# Engineering a nanobody against ribosomal protein uL14

A methionine on a short helix near the C-terminus marks the site studied here on large ribosomal subunit protein uL14 from Methanocorpusculum labreanum. A proline, a lysine and a serine share the helix, and loops flank it. All structures and outcomes below are model predictions, not experimental results.

Target: MKGLTSKIPRALQTGSKMVCADNTGARVVQIVSVFGYHGVKNRQPKMGLGDLATVTVKKGTPDMKRKLVRAVVVRQKKEFRRPNGLRVSFEENAMILLNENGDPRGTDIKGPVAREVAERFPKVGSMATIII

Starting nanobody: QVQLVESGGGSAQPGGSLRLSCAVSGSTLKIYILGWFRQAPGKQRELVARIVVKNDSTNYADSVKGRFTISRDNGWNTVYLQSNSLKPEDSAVYYCNVWGREPGSLSAKDYWGQGTQVTVSS

Predicted structure:
Amino acid sequence: MKGLTSKIPRALQTGSKMVCADNTGARVVQIVSVFGYHGVKNRQPKMGLGDLATVTVKKGTPDMKRKLVRAVVVRQKKEFRRPNGLRVSFEENAMILLNENGDPRGTDIKGPVAREVAERFPKVGSMATIII
Amino acid sequence: QVQLVESGGGSAQPGGSLRLSCAVSGSTLKIYILGWFRQAPGKQRELVARIVVKNDSTNYADSVKGRFTISRDNGWNTVYLQSNSLKPEDSAVYYCNVWGREPGSLSAKDYWGQGTQVTVSS
Repeated sequence: MKGLTSKIPRALQTGSKMVCADNTGARVVQIVSVFGYHGVKNRQPKMGLGDLATVTVKKGTPDMKRKLVRAVVVRQKKEFRRPNGLRVSFEENAMILLNENGDPRGTDIKGPVAREVAERFPKVGSMATIII
Repeated sequence: QVQLVESGGGSAQPGGSLRLSCAVSGSTLKIYILGWFRQAPGKQRELVARIVVKNDSTNYADSVKGRFTISRDNGWNTVYLQSNSLKPEDSAVYYCNVWGREPGSLSAKDYWGQGTQVTVSS
């Protein structure tokens, strides 16, 4: 079990914008805060694939815009390495939105979801068309 | 209305086996994950096994790996738990769980069965 743990570089931070890959009506989100980060003085919190954040919806349907919502990163551009030596990167950074209880807010995910996310969040994985 | 009906519970001797079944009925529910949880007296409900419908990916609690096997049928929305090499510590109420969406709903949610008792005597 532990031998399959990937090393995920954390290249995303507060202020980062990316696509929202679900069908909630949100199209672009911006990271407001990163969950579980114990801040290092004078450094911004960093996050990557499979990390949770609070985001604001910057573009989307009128009912979604300006909302503060929980989200998880499902794709990242920054290359990461799997335990078998395989190197993986995605063409874009993407998140999907979650409810307050951590469940997916939408019912469908556009594009691939990283295996690491699907393993950590089975409900997210269950909604993915492609897991890479 | 969605109903989850568990069967196959009962008593077993240590080392014995039971096969639990759960049928999902009452609605054309789009099911994403089928699973089994259990709760012993005085303890919190814990995951035993789950299977993702789309790709049959499975997860097991460490305490049951190698002894329990989850499976499902492809057309009937039924999940099974083959429980082998039973131990007294496996005694609990076992709950069927579905993560799914009703037609017309904008979100998925958890559905739970009423539970079936499994008792492994020494």

Numbering runs sequentially along each chain and follows no antibody scheme. Every mutation is made in the nanobody, and each design is built from and compared with the best so far, called the working design.

## 1. A108Q

Predicted binding after A108Q is greatly reduced. The CDR3 alanine only grazes target T107 and M127, and with glutamine the model finds no reliable binding mode. A longer polar side chain may be hard to accommodate here. The starting nanobody remains the working design.

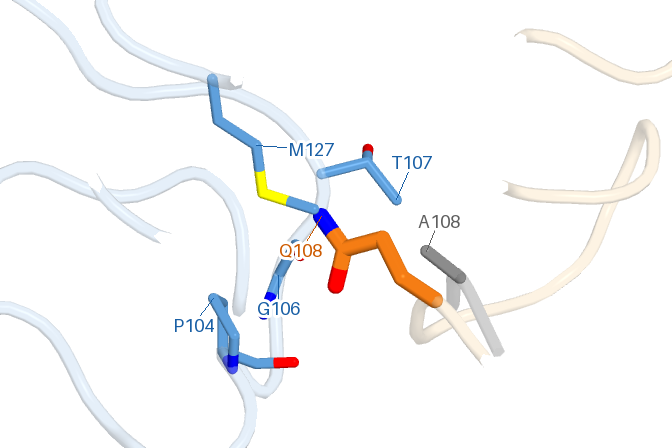
A108Q is laid onto the earlier pose near target P104, G106, T107 and M127, with the old side chain gray, the new one orange and target residues blue. Dashes in these pictures mark polar contacts in a single prediction; the text counts only contacts that most of the models share.

## 2. I33E

When I33E is modeled, the complex is strongly destabilized. In CDR1, I33 rests against P122, K123 and S126 of the target helix, whereas the glutamate variant has no settled placement. Despite the nearby lysine, burying a carboxylate in place of a hydrocarbon probably costs too much. I33 stays.

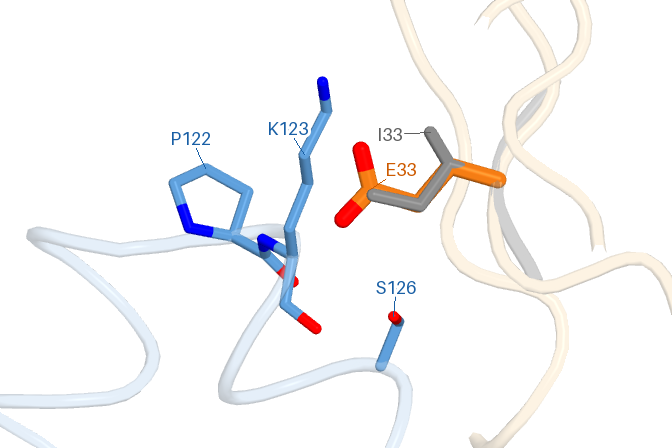
I33E is overlaid on the earlier pose beside target P122, K123 and S126.

## 3. D110E

The modeled complex suggests that D110E loosens binding. D110 in CDR3 forms a salt bridge with target K123 while lying near the like-charged target D103. Glutamate keeps the charge but adds a methylene, which may suit this spacing less well. Its pose is too uncertain to interpret, and aspartate is retained.

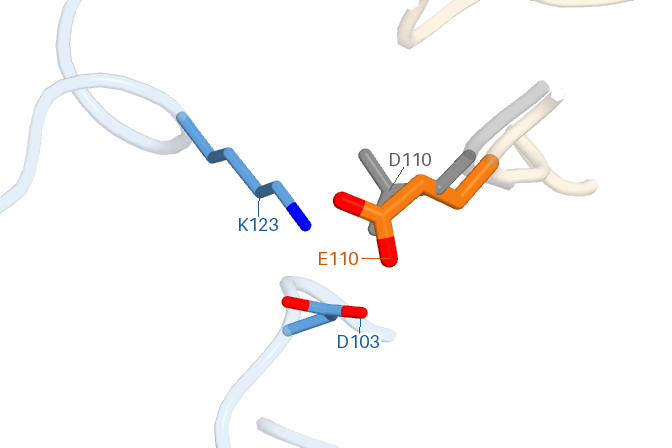
D110E is shown with target D103 and K123.

## 4. N55D, R101K and L106Y

Predicted binding after N55D, R101K and L106Y is about the same. Position 55 in CDR2 has no lasting target contact as either residue. In CDR3, lysine lies against target T107 as arginine did, and tyrosine, like leucine, only skims target R105, G106 and T107. Nanobody Y32 gains a hydrogen bond to the target T107 backbone, without an overall benefit. The mutations are not carried forward.

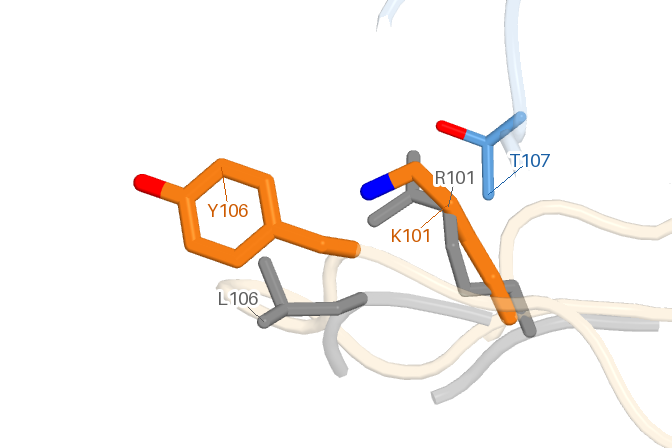
L106Y and R101K appear with target T107.

## 5. V52I

When V52I is modeled, the complex is stabilized. Both valine and isoleucine at this CDR2 position lean on target S126, and the extra carbon plausibly fills the space better. The hydrogen bond from nanobody Y32 to the target T107 backbone also appears, though it brought no net gain in design 4. V52I enters the working design.

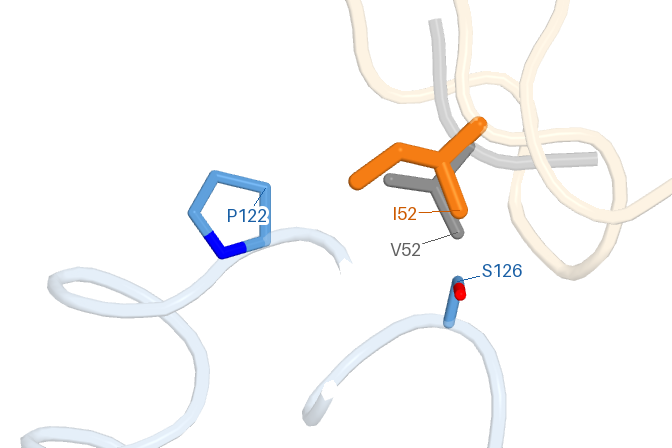
V52I is shown beside target P122 and S126.

## 6. P103E, L106P and S107D

The model suggests that P103E, L106P and S107D together loosen binding severely, leaving no dependable pose. Of these CDR3 residues, P103 has no stable target contact, while L106 and S107 brush the target loop around R105 and T107. Moving a proline and adding acidic groups could reshape CDR3, but the effects cannot be separated. All are discarded.

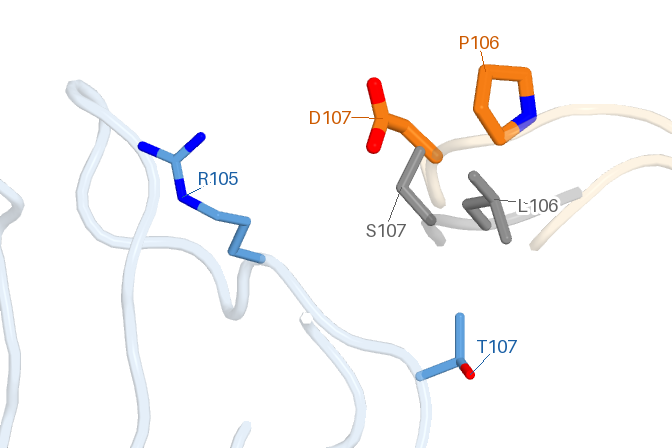
S107D and L106P are drawn with target R105 and T107.

## 7. Y32H

Binding after Y32H is predicted to fall sharply. The CDR1 tyrosine lies against target S126 and M127 and hydrogen-bonds to the target T107 backbone, linking helix and loop. Histidine is shorter and more polar, so it probably cannot do both jobs, and the model no longer places the nanobody with assurance. Y32 is kept.

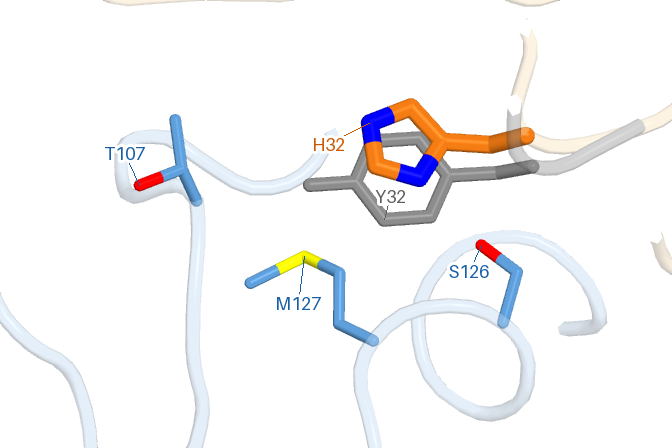
Y32H is shown among target T107, S126 and M127.

## 8. Y32I, I33F and W99H

When Y32I, I33F and W99H are modeled together, the complex is greatly destabilized and its geometry becomes uncertain. Y32 and I33 cover the target helix, and W99 in CDR3 spans target D103, P104, K123 and M127. Position 32 loses its ring and hydroxyl, 33 grows bulkier, and 99 becomes smaller and more polar. Any of these could spoil the fit, and none is adopted.

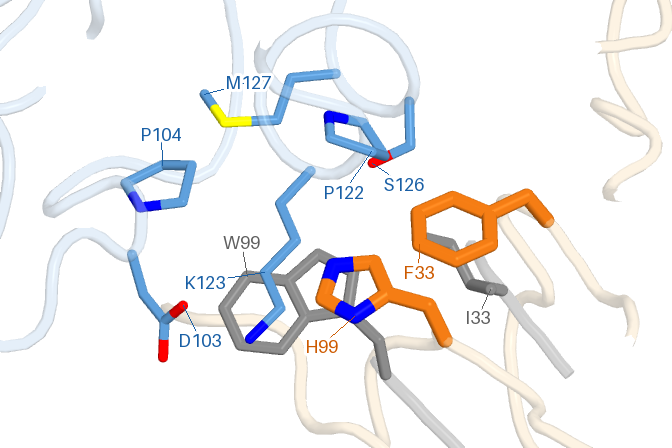
W99H and I33F appear with target D103, P104, P122, K123, S126 and M127.

## 9. A108Y

The modeled complex suggests that A108Y weakens binding. Where alanine made only glancing contact, tyrosine rests on target M127 and hydrogen-bonds to the target G106 backbone. Nanobody K54 also gains a salt bridge to target D108 and hydrogen bonds to target T129 and the M127 backbone.

However, nanobody D110 leaves the neighborhood of target D103 and loses its salt bridge to target K123. The ring may force a shift that costs more than the new contacts repay. Alanine stays, having outperformed both larger replacements.

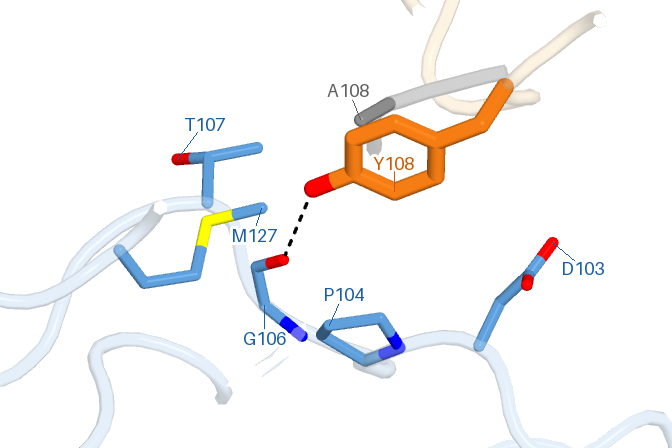
A108Y is drawn with target D103, P104, G106, T107 and M127.

## 10. D110E

Predicted binding after D110E, now alongside I52, is reduced. This time glutamate preserves both the salt bridge to target K123 and the proximity to target D103, so the contacts do not explain the loss. Aspartate is favored in both backgrounds and remains.

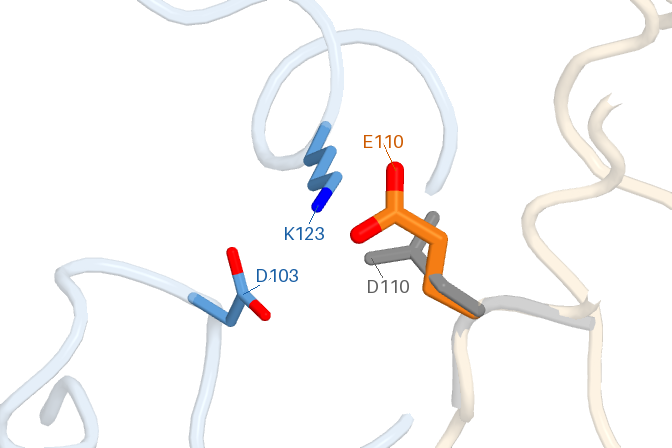
D110E is shown between target D103 and K123.

## 11. K54M

When K54M is modeled, the complex becomes more stable. The CDR2 lysine hydrogen-bonds to the backbone of target A128. Methionine gives up that bond but nestles against target S126, A128, T129 and I131. A flexible, uncharged chain probably suits this partly nonpolar patch because it can be buried without stripping water from a charge. K54M joins the working design.

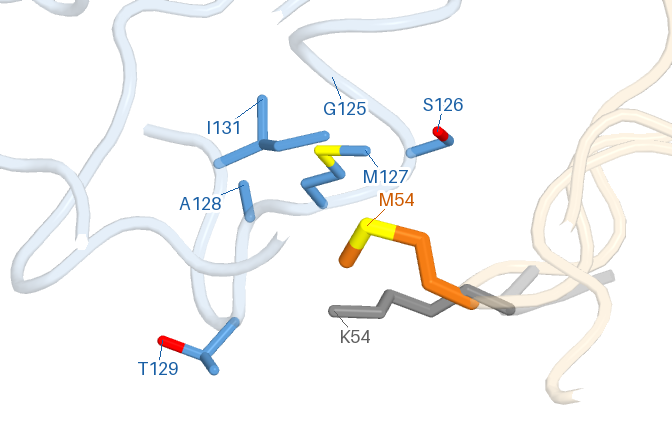
K54M is shown along target S126, A128, T129 and I131.

## 12. I33A, M54K and N55D

The model suggests that I33A, M54K and N55D together loosen binding. Alanine loses isoleucine's hold on the target helix, lysine reaches only target S126, and position 55 loses its faint contact with target I131. A new hydrogen bond from nanobody W99 to target S126 does not compensate. Design 11 implicates the return to lysine, though the other mutations may contribute. The working design stands.

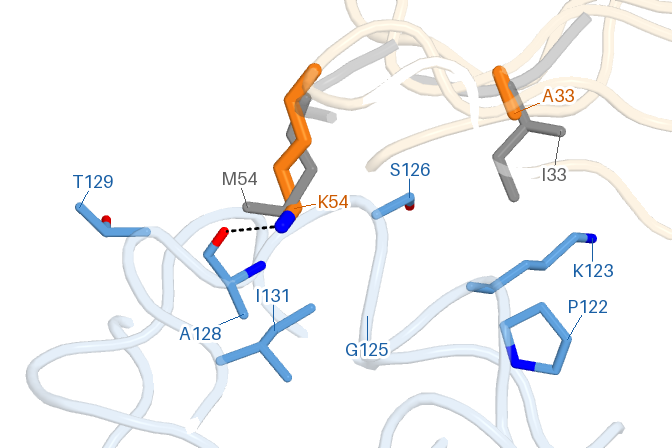
M54K and I33A appear with target P122, K123, S126, A128, T129 and I131.

## 13. S107E

Binding after S107E is predicted to be far weaker. The CDR3 serine only brushes target R105 and T107. Glutamate might seem a natural partner for that arginine, yet the model yields no trustworthy pose. Such light contacts do not explain so large a loss, and serine is retained.

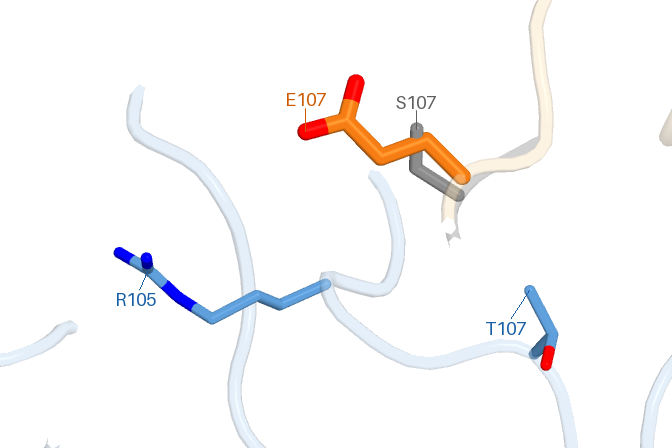
S107E is drawn near target R105 and T107.

## 14. Y32G

When Y32G is modeled, the complex is severely destabilized, with no well-defined arrangement. Glycine removes the side chain that covers target S126 and M127 and accompanies the hydrogen bond to the target T107 backbone, and it may also make CDR1 more flexible. Like the histidine result, this points to a need for the full tyrosine, which stays.

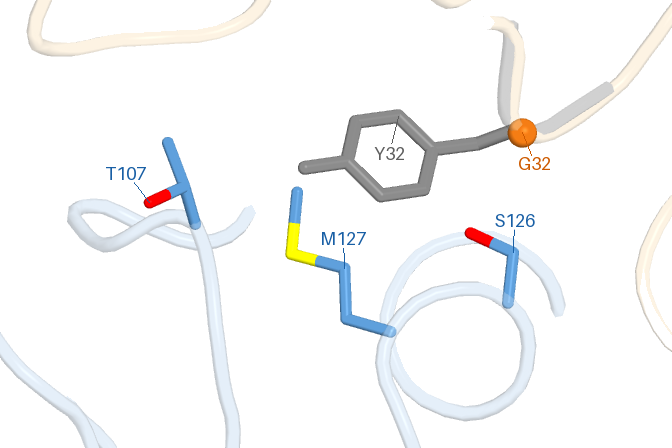
Y32G is superimposed on the earlier pose with target T107, S126 and M127.

## 15. R50M

The model suggests that R50M greatly weakens binding, and it cannot settle on a pose. R50 in CDR2 lies against target P122 without forming a salt bridge to the target. Methionine might be expected to preserve such packing, so arginine's reach or its support of neighboring nanobody residues may matter. R50 is kept.

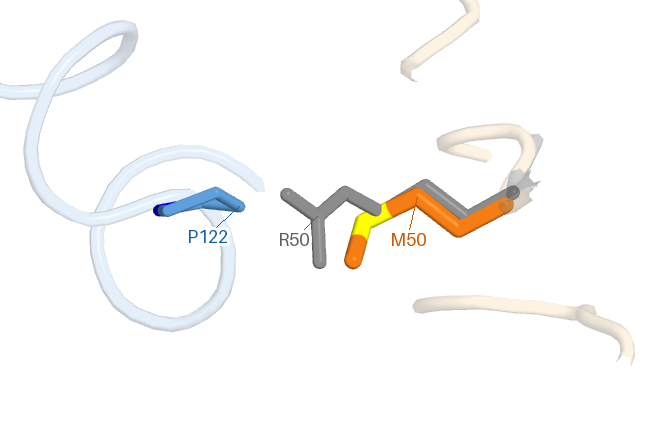
R50M is shown beside target P122.

## 16. W99Y, R101K and L106N

Predicted binding after W99Y, R101K and L106N is improved. Tyrosine keeps tryptophan's contacts with target K123 and M127 but gives up target D103 and P104. Lysine still rests on target T107, and asparagine lightly touches target R105 and T107, as leucine did, along with G106.

A smaller ring may fit the helix more comfortably, and a polar residue may suit the loosely contacting position 106. No design isolates these CDR3 mutations, so they share the credit and enter the working design together.

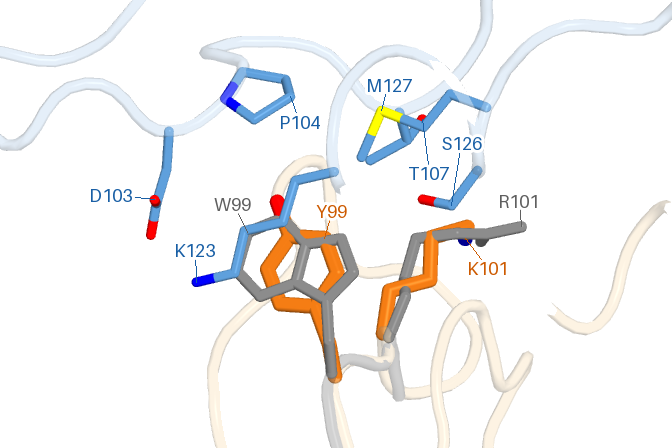
W99Y and R101K appear with target D103, P104, T107, K123, S126 and M127.

## 17. S107E

When S107E is modeled in the revised CDR3, the complex is destabilized. A pose survives this time, but glutamate only grazes target T107 and loses serine's slight contact with target R105. With no salt bridge formed, the added charge apparently earns nothing. Serine stays.

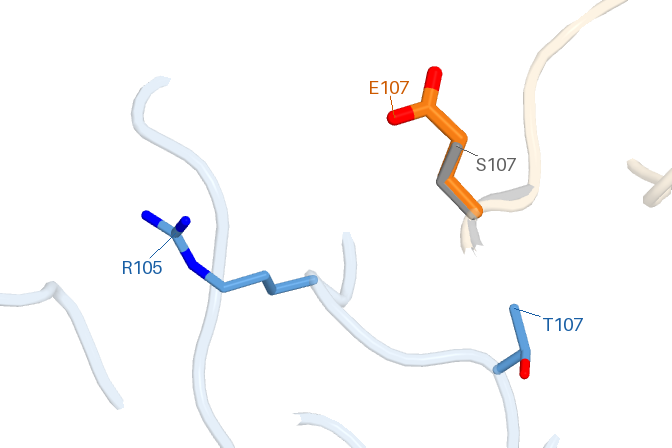
S107E is shown with target R105 and T107.

## What the target wants from a binder

The best design overall is design 16, which carries V52I, K54M, W99Y, R101K and L106N. Its modeled interface is well defined, and it is predicted to bind far better than the starting nanobody.

Final nanobody: QVQLVESGGGSAQPGGSLRLSCAVSGSTLKIYILGWFRQAPGKQRELVARIIVMNDSTNYADSVKGRFTISRDNGWNTVYLQSNSLKPEDSAVYYCNVYGKEPGSNSAKDYWGQGTQVTVSS

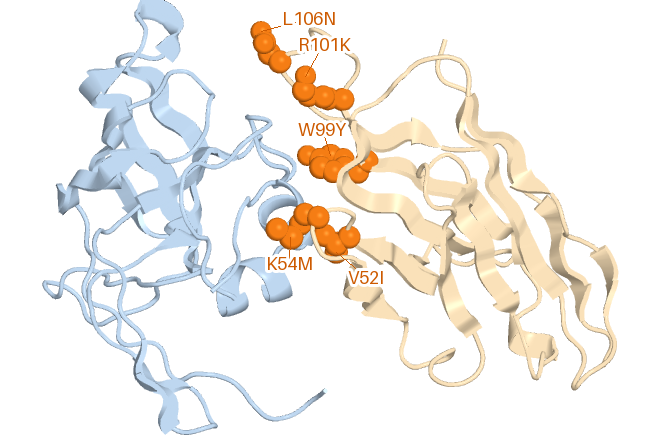
The final complex has the target in pale blue, the nanobody in pale orange and the side chains that differ from the start as orange spheres.

The predictions favor close, largely nonpolar coverage of the target helix. Nanobody position 32 needs tyrosine, lying on target S126 and M127 and hydrogen-bonding to the target T107 backbone. Position 33 suits isoleucine against target P122, K123 and S126. In CDR2, the favored residues are arginine at 50 on target P122, isoleucine at 52 on target S126, and methionine at 54 reaching target T129 and I131.

In CDR3, an aromatic residue at 99 covers target K123 and M127, and a long basic side chain at 101 rests on target T107. Tyrosine and lysine are favored there as a set with asparagine at 106. Aspartate at 110 supplies the salt bridge to target K123.

The predictions argue against shortening Y32, replacing R50 with methionine, lengthening D110, enlarging A108, or placing glutamate at nanobody positions 33 and 107. A nearby positive charge on the target is not reason enough to add an acid, and extra contacts need not improve the modeled fit.